Q: An arginine sits in a loop just past the N-terminal strand of this target, a Uma2 family endonuclease from Nocardioidaceae. How does a 75-residue minibinder meet that region?

Target: MSVVTTLPRRPLTVDDLDVMPDDGHRYELIDGTLIVSPGPELRHQTVQSELLRLLFGSCPADLFVLAAPTDTVLADDTVVQPDALVVRRSDLVGRKLTATPLLVVEILSPSTRLIDLNLKKARYQRAGVPSYWVVDPDPLRLTAWDLRDGSYVEVADVGRGDEWTAALPFAVTVRPGSFAD

Starting binder: DDDEEELTVRVRVRREGDKLRLTIEVFDADGNLLPEDVLNRPSVILEPETAEEVSVTVFFPSGQTVLFEDVPVEP

Folding the sequences together gives this model.
């Protein structure tokens, strides 16, 4: 089975993503690099759903939880669709999110681990995202970083049998085993 | 002009024995297959040859990079 995409011969920007085909792929742009991904699998969606339920359950009134797909514009050449986001309610304006999220969550797939843990982490750090979580759906594991003095510091690395209480984006106790068990 | 012309990129990964064969085809806006040397440099697979899904990076002369995530490896 082949994977196909169509693009102009020039560096891409946010506007180029608006005209990408509705072909079942997810399109993201990071510092001009086009990222083409298939639709997520059921286990990914299961973890995402339980994560969203957890975040909604503790979310303060002035904040809001968003799920993919949500176009999040970090720069003219950078548009991402994180699996989950926490933002200020006051940032819910316009057609796309243009304010920096308070939390970004990415849920891994088998072939994206190194890129999500390196390329995306570095880009979210540079954008000033205060909290970044990565969830591995198999084995169930969550790693979290908080931004301190411009750099991400690991604040959690917890597995199926563990729990961790986050300070950012708000107080919430995370038990990775609850995402799919 | 040429900057606005579209390219279509097709990627396929197939298992041939204990190796992976990467096929990348690039078509112009009229559907013509372009020569193999249209790419700036060799495309890259980062995963081991036993993987069932791989990431493929394609590099263009313009400096553009396209990353295809979770490309299935065909038998």
């Amino acid at each position: 089975m082949s994977v196909v995409t169509t693009l102009p011969r020039r560096p891409l920007t946010v506007d180029d993503l608006d005209v990408m085909p509705d072909d079942g792929h997810r399109y993201e742009l990071i510092d001009g690099t086009l990222i083409v991904s298939p639709g997520p699998e059921l286990r990914h969606q299961t973890v995402q759903s339980e994560l969203l339920r957890l975040l909604f359950g503790s979310c303060p009134a002035d904040l809001f939880v968003l799920a993919a797909p949500t176009d999040t514009v970090l720069a003219d050449d950078t548009v991402v669709q994180p699996d989950a986001l926490v933002v200020r309610r006051s940032d819910l304006v316009g057609r796309k999110l243009t304010a920096t999220p308070l939390l970004v969550v990415e849920i891994l797939s088998p072939s994206t681990r190194l890129i999500d843990l390196n390329l995306k982490k570095a880009r979210y750090q540079r954008a000033g995202v205060p909290s970044y979580w990565v969830v591995d759906p198999d084995p169930l594991r969550l790693t979290a970083w908080d931004l301190r003095d411009g750099s991400y510091v690991e604040v959690a690395d917890v597995g199926r049998g563990d729990e961790w209480t986050a300070a950012l984006p708000f107080a919430v106790t995370v038990r990775p085993g609850s995402f799919a068990d | 002009d040429d900057d606005e012309e579209e390219l279509t990129v097709r990627v396929r990964v197939r298992r041939e024995g204990d190796k992976l064969r990467l096929t990348i085809e690039v078509f112009d806006a009229d559907g013509n297959l372009l020569p193999e040397d249209v790419l700036n440099r060799p495309s890259v697979i980062l995963e081991p040859e036993t993987a069932e899904e791989v990431s493929v990076t394609v590099f263009f002369p313009s400096g553009q990079t396209v990353l295809f995530e979770d490309v299935p490896v065909e038998p």

A: All structures and binding effects here are model predictions, not experimental findings. That arginine is target R9. Binder strand 1 pairs with the target's V3–L7 stretch leading up to it, while binder strand 5 pairs with target L34 and V36.

Q: What does the binder mutation E69L do to complex formation?

A: Complex formation is predicted to be disfavoured. In strand 5, E69 hydrogen-bonds to target S37, pairs with the V36 backbone, and lies against I35 and T112. Leucine only grazes target H25 and P38, and binder D70 loses its bond to target S109. This spot seems to need a polar side chain, even with target D116 nearby. E69 stays.

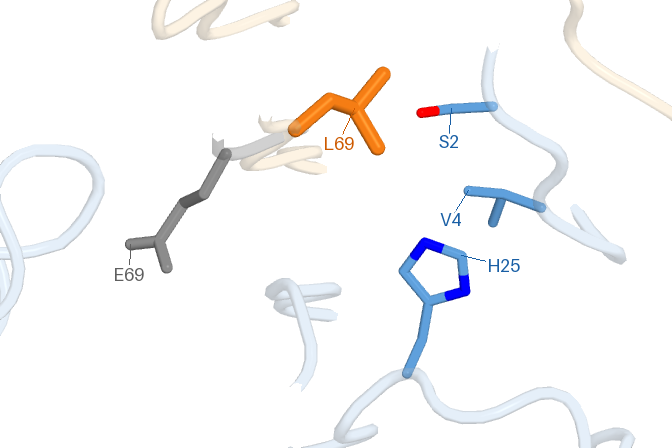
E69L with target S2, V4 and H25, the old binder overlaid on the new pose, showing the old side chain in gray, the new in orange and target residues in blue. These views use one predicted model apiece and draw its polar contacts as dashes; the text follows the consensus of the predictions, so the two can differ.

Q: Is the L33P variant a stronger binder than the best design so far?

A: No, it is predicted to be equivalent. Neither side chain at this loop position makes lasting contact with the target, which may explain the tolerance. L33 stays.

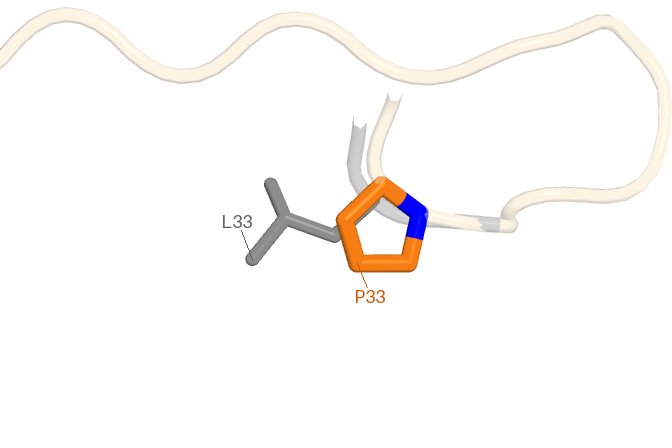
L33P, with no target residue close enough to draw.

Q: How does E4A affect recognition of the target?

A: Predicted recognition looks essentially the same. Binder E4, in the N-terminal loop, has no stable contact. Alanine touches target R10, apparently too modest a gain to matter, and is not kept.

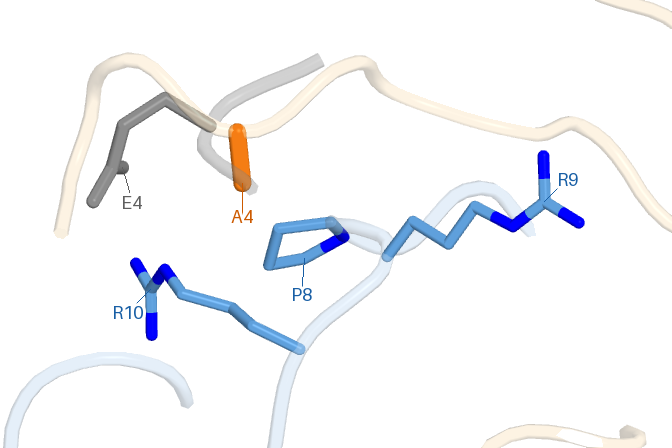
E4A with target P8, R9 and R10.

Q: Is E5D an upgrade or a downgrade?

A: Neither; the prediction is a sideways move. Binder E5, in the same loop, forms a backbone hydrogen bond with target R9. The shorter aspartate rests against R9 instead, and preserving the negative charge may cushion the change. E5 stays.

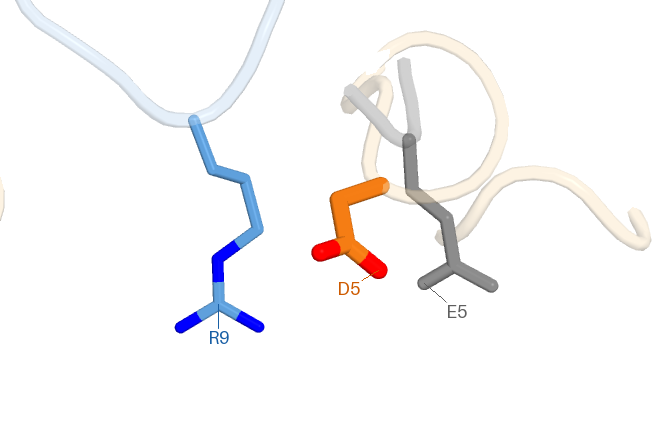
E5D with target R9.

Q: Is E6K together with E69L favourable?

A: No, it is predicted to be strongly unfavourable, and both are dropped. The pose shifts: position 6, in strand 1, moves from target T6 and L7 to V4, while position 69 leaves I35–S37 for V3. Hydrogen bonds to target T6, P8 and R9 disappear, despite new contacts elsewhere. E69L alone costs less, so lysine probably adds to the damage.

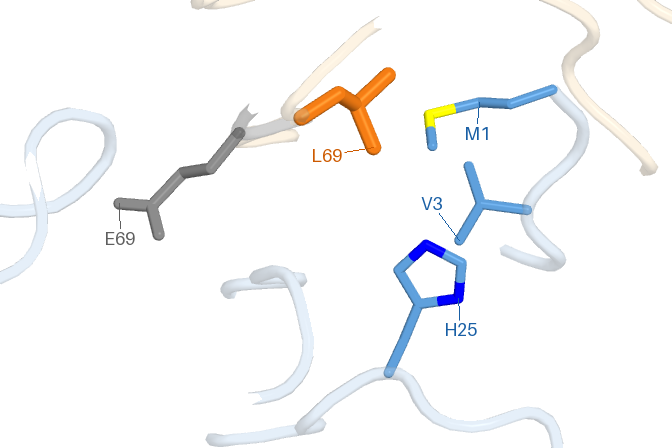
E69L with target M1, V3 and H25, the old binder overlaid on the new pose.

Q: What happens to complex formation with V11T and Q64L?

A: It is predicted to be disfavoured, so neither is kept. Binder V11, in strand 1, pairs with the backbone of target V3. Q64, in strand 5, hydrogen-bonds to the backbone of target P8 and R10. Both replacements lose contact as the pose shifts. Leucine cannot supply glutamine's side-chain hydrogen bonds, but either mutation could be responsible.

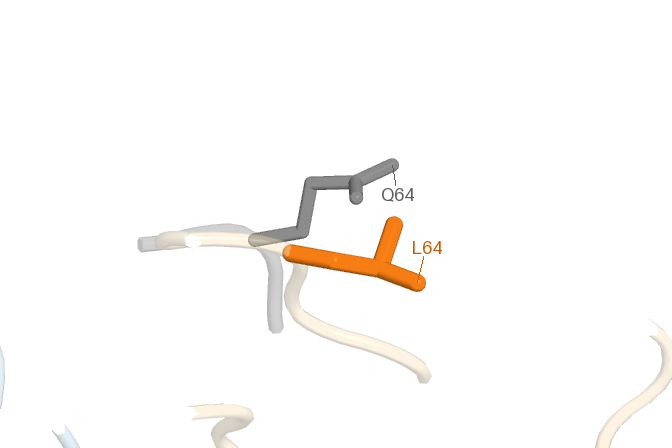
Q64L, the old binder overlaid on the new pose, with no target residue close enough to draw.

Q: Does the variant with L7I and L34F bind more strongly?

A: No, predicted binding is equivalent. In strand 1, isoleucine preserves the backbone bond to target L7 and the contact with R9, and also leans on target L7. In a binder loop, phenylalanine meets target R9 more fully than leucine does. These hydrophobic swaps seem tolerated together, but are not carried forward.

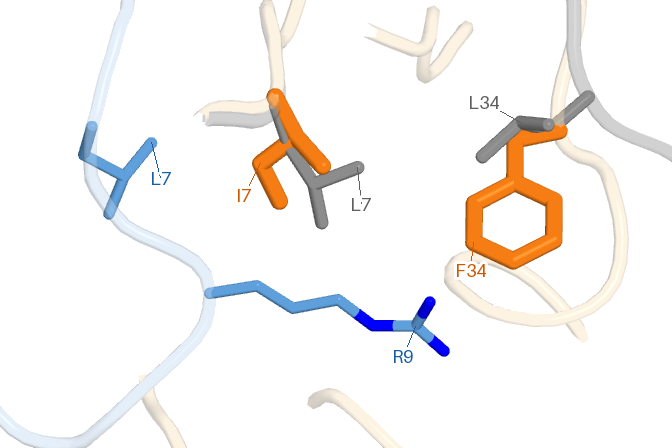
L7I and L34F with target L7 and R9.

Q: How does recognition fare with R12S and F68M?

A: Recognition is predicted to suffer. In strand 1, serine settles against target S2, which arginine only brushes. In strand 5, F68 touches target V3, T5 and V36, bridging both target strands, whereas methionine misses V36. Losing that broad ring is a plausible cause, though the mutations are not separated. Both are dropped.

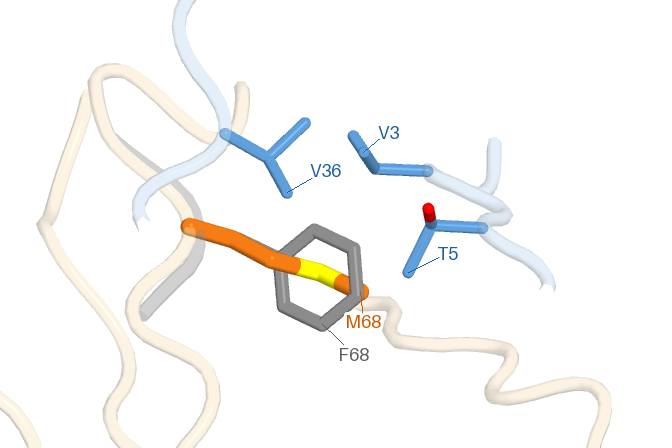
F68M with target V3, T5 and V36.

Q: Is D3P with V44A an upgrade or a downgrade?

A: A predicted upgrade, and the new best design so far. Binder D3 only skims target P8, R9 and R10. Proline forms backbone hydrogen bonds with R9 and R10, and binder E5 gains a salt bridge to R9. Position 44, in strand 3, has no lasting target contact either way. Proline may steady the loop, though this pair alone cannot assign credit.

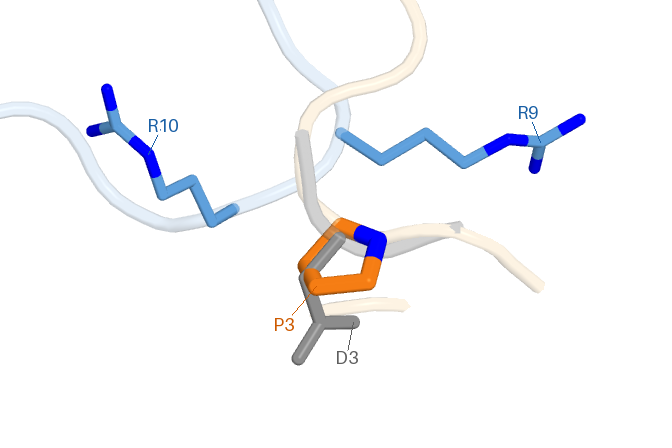
D3P with target R9 and R10.

Q: Is T65Y with D70R a favourable change?

A: No, it is predicted to be unfavourable. In strand 5, tyrosine keeps threonine's contact with target T33 but loses the backbone bond to L34. In the following loop, D70 hydrogen-bonds to target S109 and S111. Arginine gains a salt bridge to target E41 and a bond to the G39 backbone, but of the serine bonds retains only its backbone's link to S111. Binder S55 also loses its bond to S111. The gains apparently fail to offset the losses, and neither mutation stays.

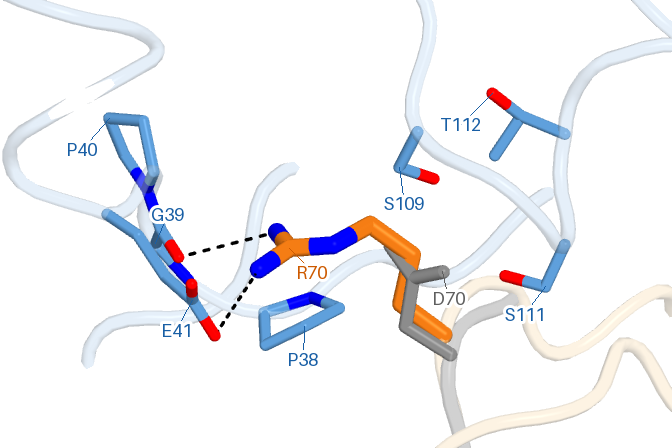
D70R with target P38, G39, P40, E41, S109, S111 and T112.

Q: What does P3D do to complex formation?

A: Complex formation is predicted to be disfavoured. Restoring aspartate removes the backbone bonds to target R9 and R10, and binder V66 loses touch with target L7. Because A44 is still present, this isolates proline's contribution: its rigidity seems more useful here than another negative charge. P3 stays.

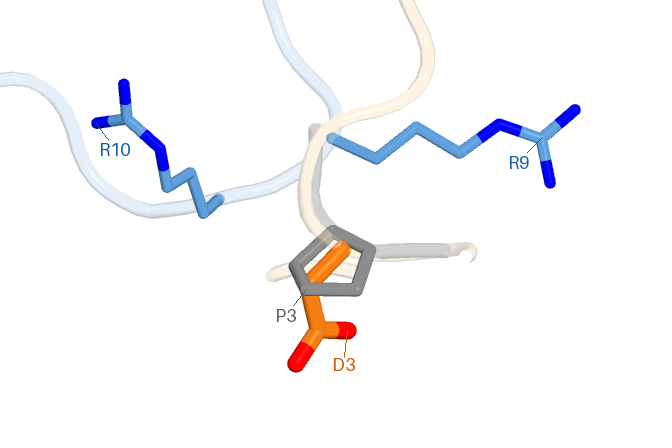
P3D with target R9 and R10.

Q: Is the P72I variant a stronger binder?

A: No, it is predicted to be far weaker, and the model cannot place it reliably. Binder P72, in the C-terminal loop, only lightly touches target M1 and V3, so its contacts don't explain this. It may hold the loop in shape, and it is retained.

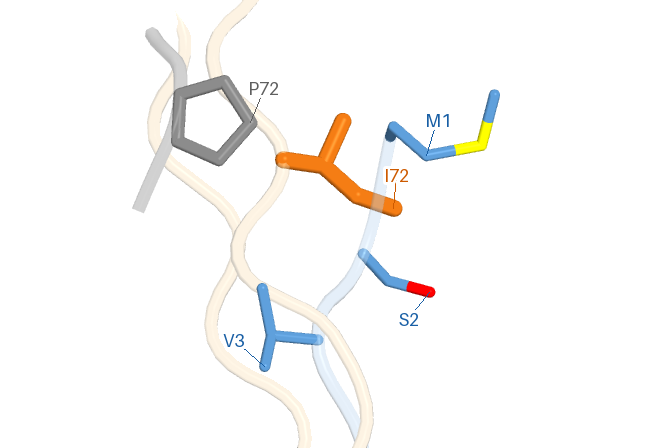
P72I with target M1, S2 and V3, the variant overlaid on the earlier design's pose.

Q: What is the effect of E6I on recognition?

A: Recognition is predicted to improve, making this the best design so far. Glutamate here touches only target T6, while isoleucine lies across T6, L7 and P8, although binder T8 loses its hydrogen bond to T6. A branched, nonpolar side chain favours strand geometry and probably suits this uncharged stretch better than glutamate or lysine.

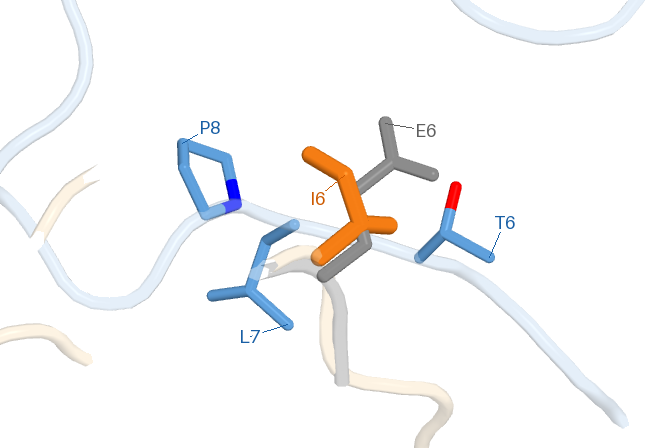
E6I with target T6, L7 and P8.

Q: Is L39N an upgrade or a downgrade?

A: It is predicted to be an upgrade and becomes the best design so far. Neither residue at this loop position holds a target contact, so the effect looks indirect. Binder F60 and Q64 gain contact with target L7, and V9 with target T5. Binder E53 moves away from the like-charged target E41, though contacts with target P110 and S111 are also lost.

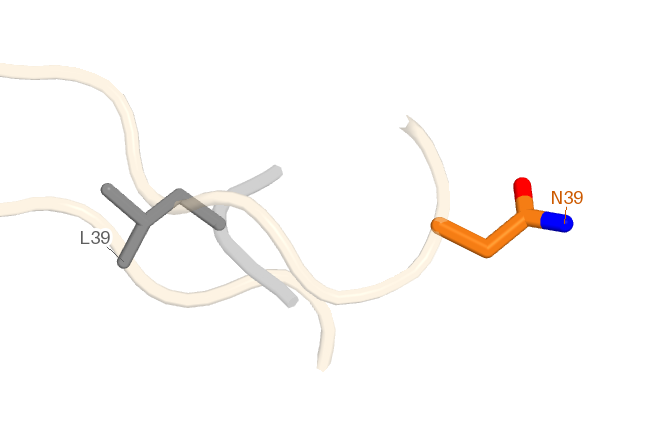
L39N, the old binder overlaid on the new pose, with no target residue close enough to draw.

Q: Is E5Q with I6A favourable?

A: No, it is predicted to be strongly unfavourable, with no dependable pose. Glutamine lacks the charge behind E5's salt bridge to target R9, and alanine lacks the bulk that I6 sets against target T6 and P8. Either loss could matter, and both mutations are discarded.

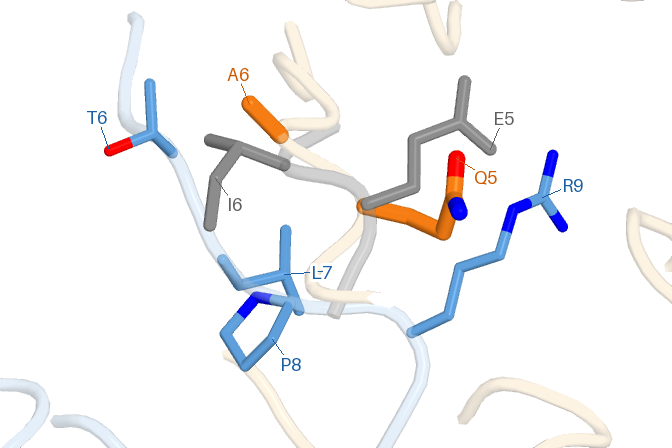
E5Q and I6A with target T6, L7, P8 and R9, the variant overlaid on the earlier design's pose.

Q: Which design is best overall?

A: The one carrying D3P, E6I, L39N and V44A. It is predicted to bind far better than the start, with a confidently modelled interface.

Final binder: DDPEEILTVRVRVRREGDKLRLTIEVFDADGNLLPEDVNNRPSAILEPETAEEVSVTVFFPSGQTVLFEDVPVEP

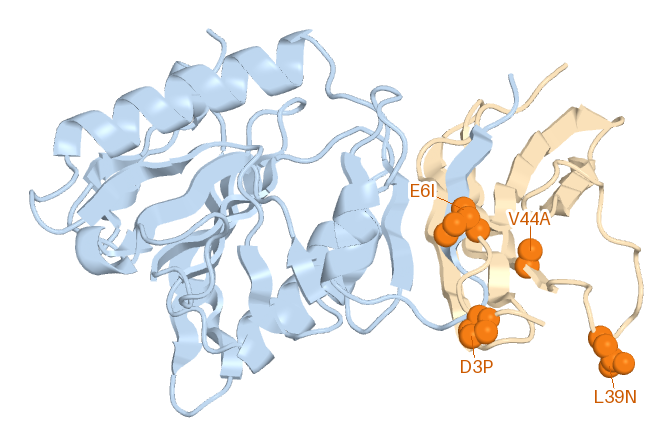
The final complex, with the target in pale blue, the binder in pale orange and side chains that differ from the start as orange spheres.

Q: What does this target want from a binder?

A: The predictions favour backbone pairing along both target strands, through binder L7, V9 and V11 on one side and T65, L67 and E69 on the other. Near target R9 and R10, they favour proline at binder position 3, accompanied in the final model by salt bridges from D1, E4 and E5. Position 6 prefers a branched hydrophobic residue, and position 69 glutamate over leucine, probably for its bond to target S37.

Away from the main contacts, the predictions favour keeping P72 and N39. Evidence from paired mutations more tentatively supports polar Q64, aromatic F68 and a small acid at 70 facing target S111. They argue against lysine or alanine at 6, and against trading established hydrogen bonds for bulk or a new salt bridge.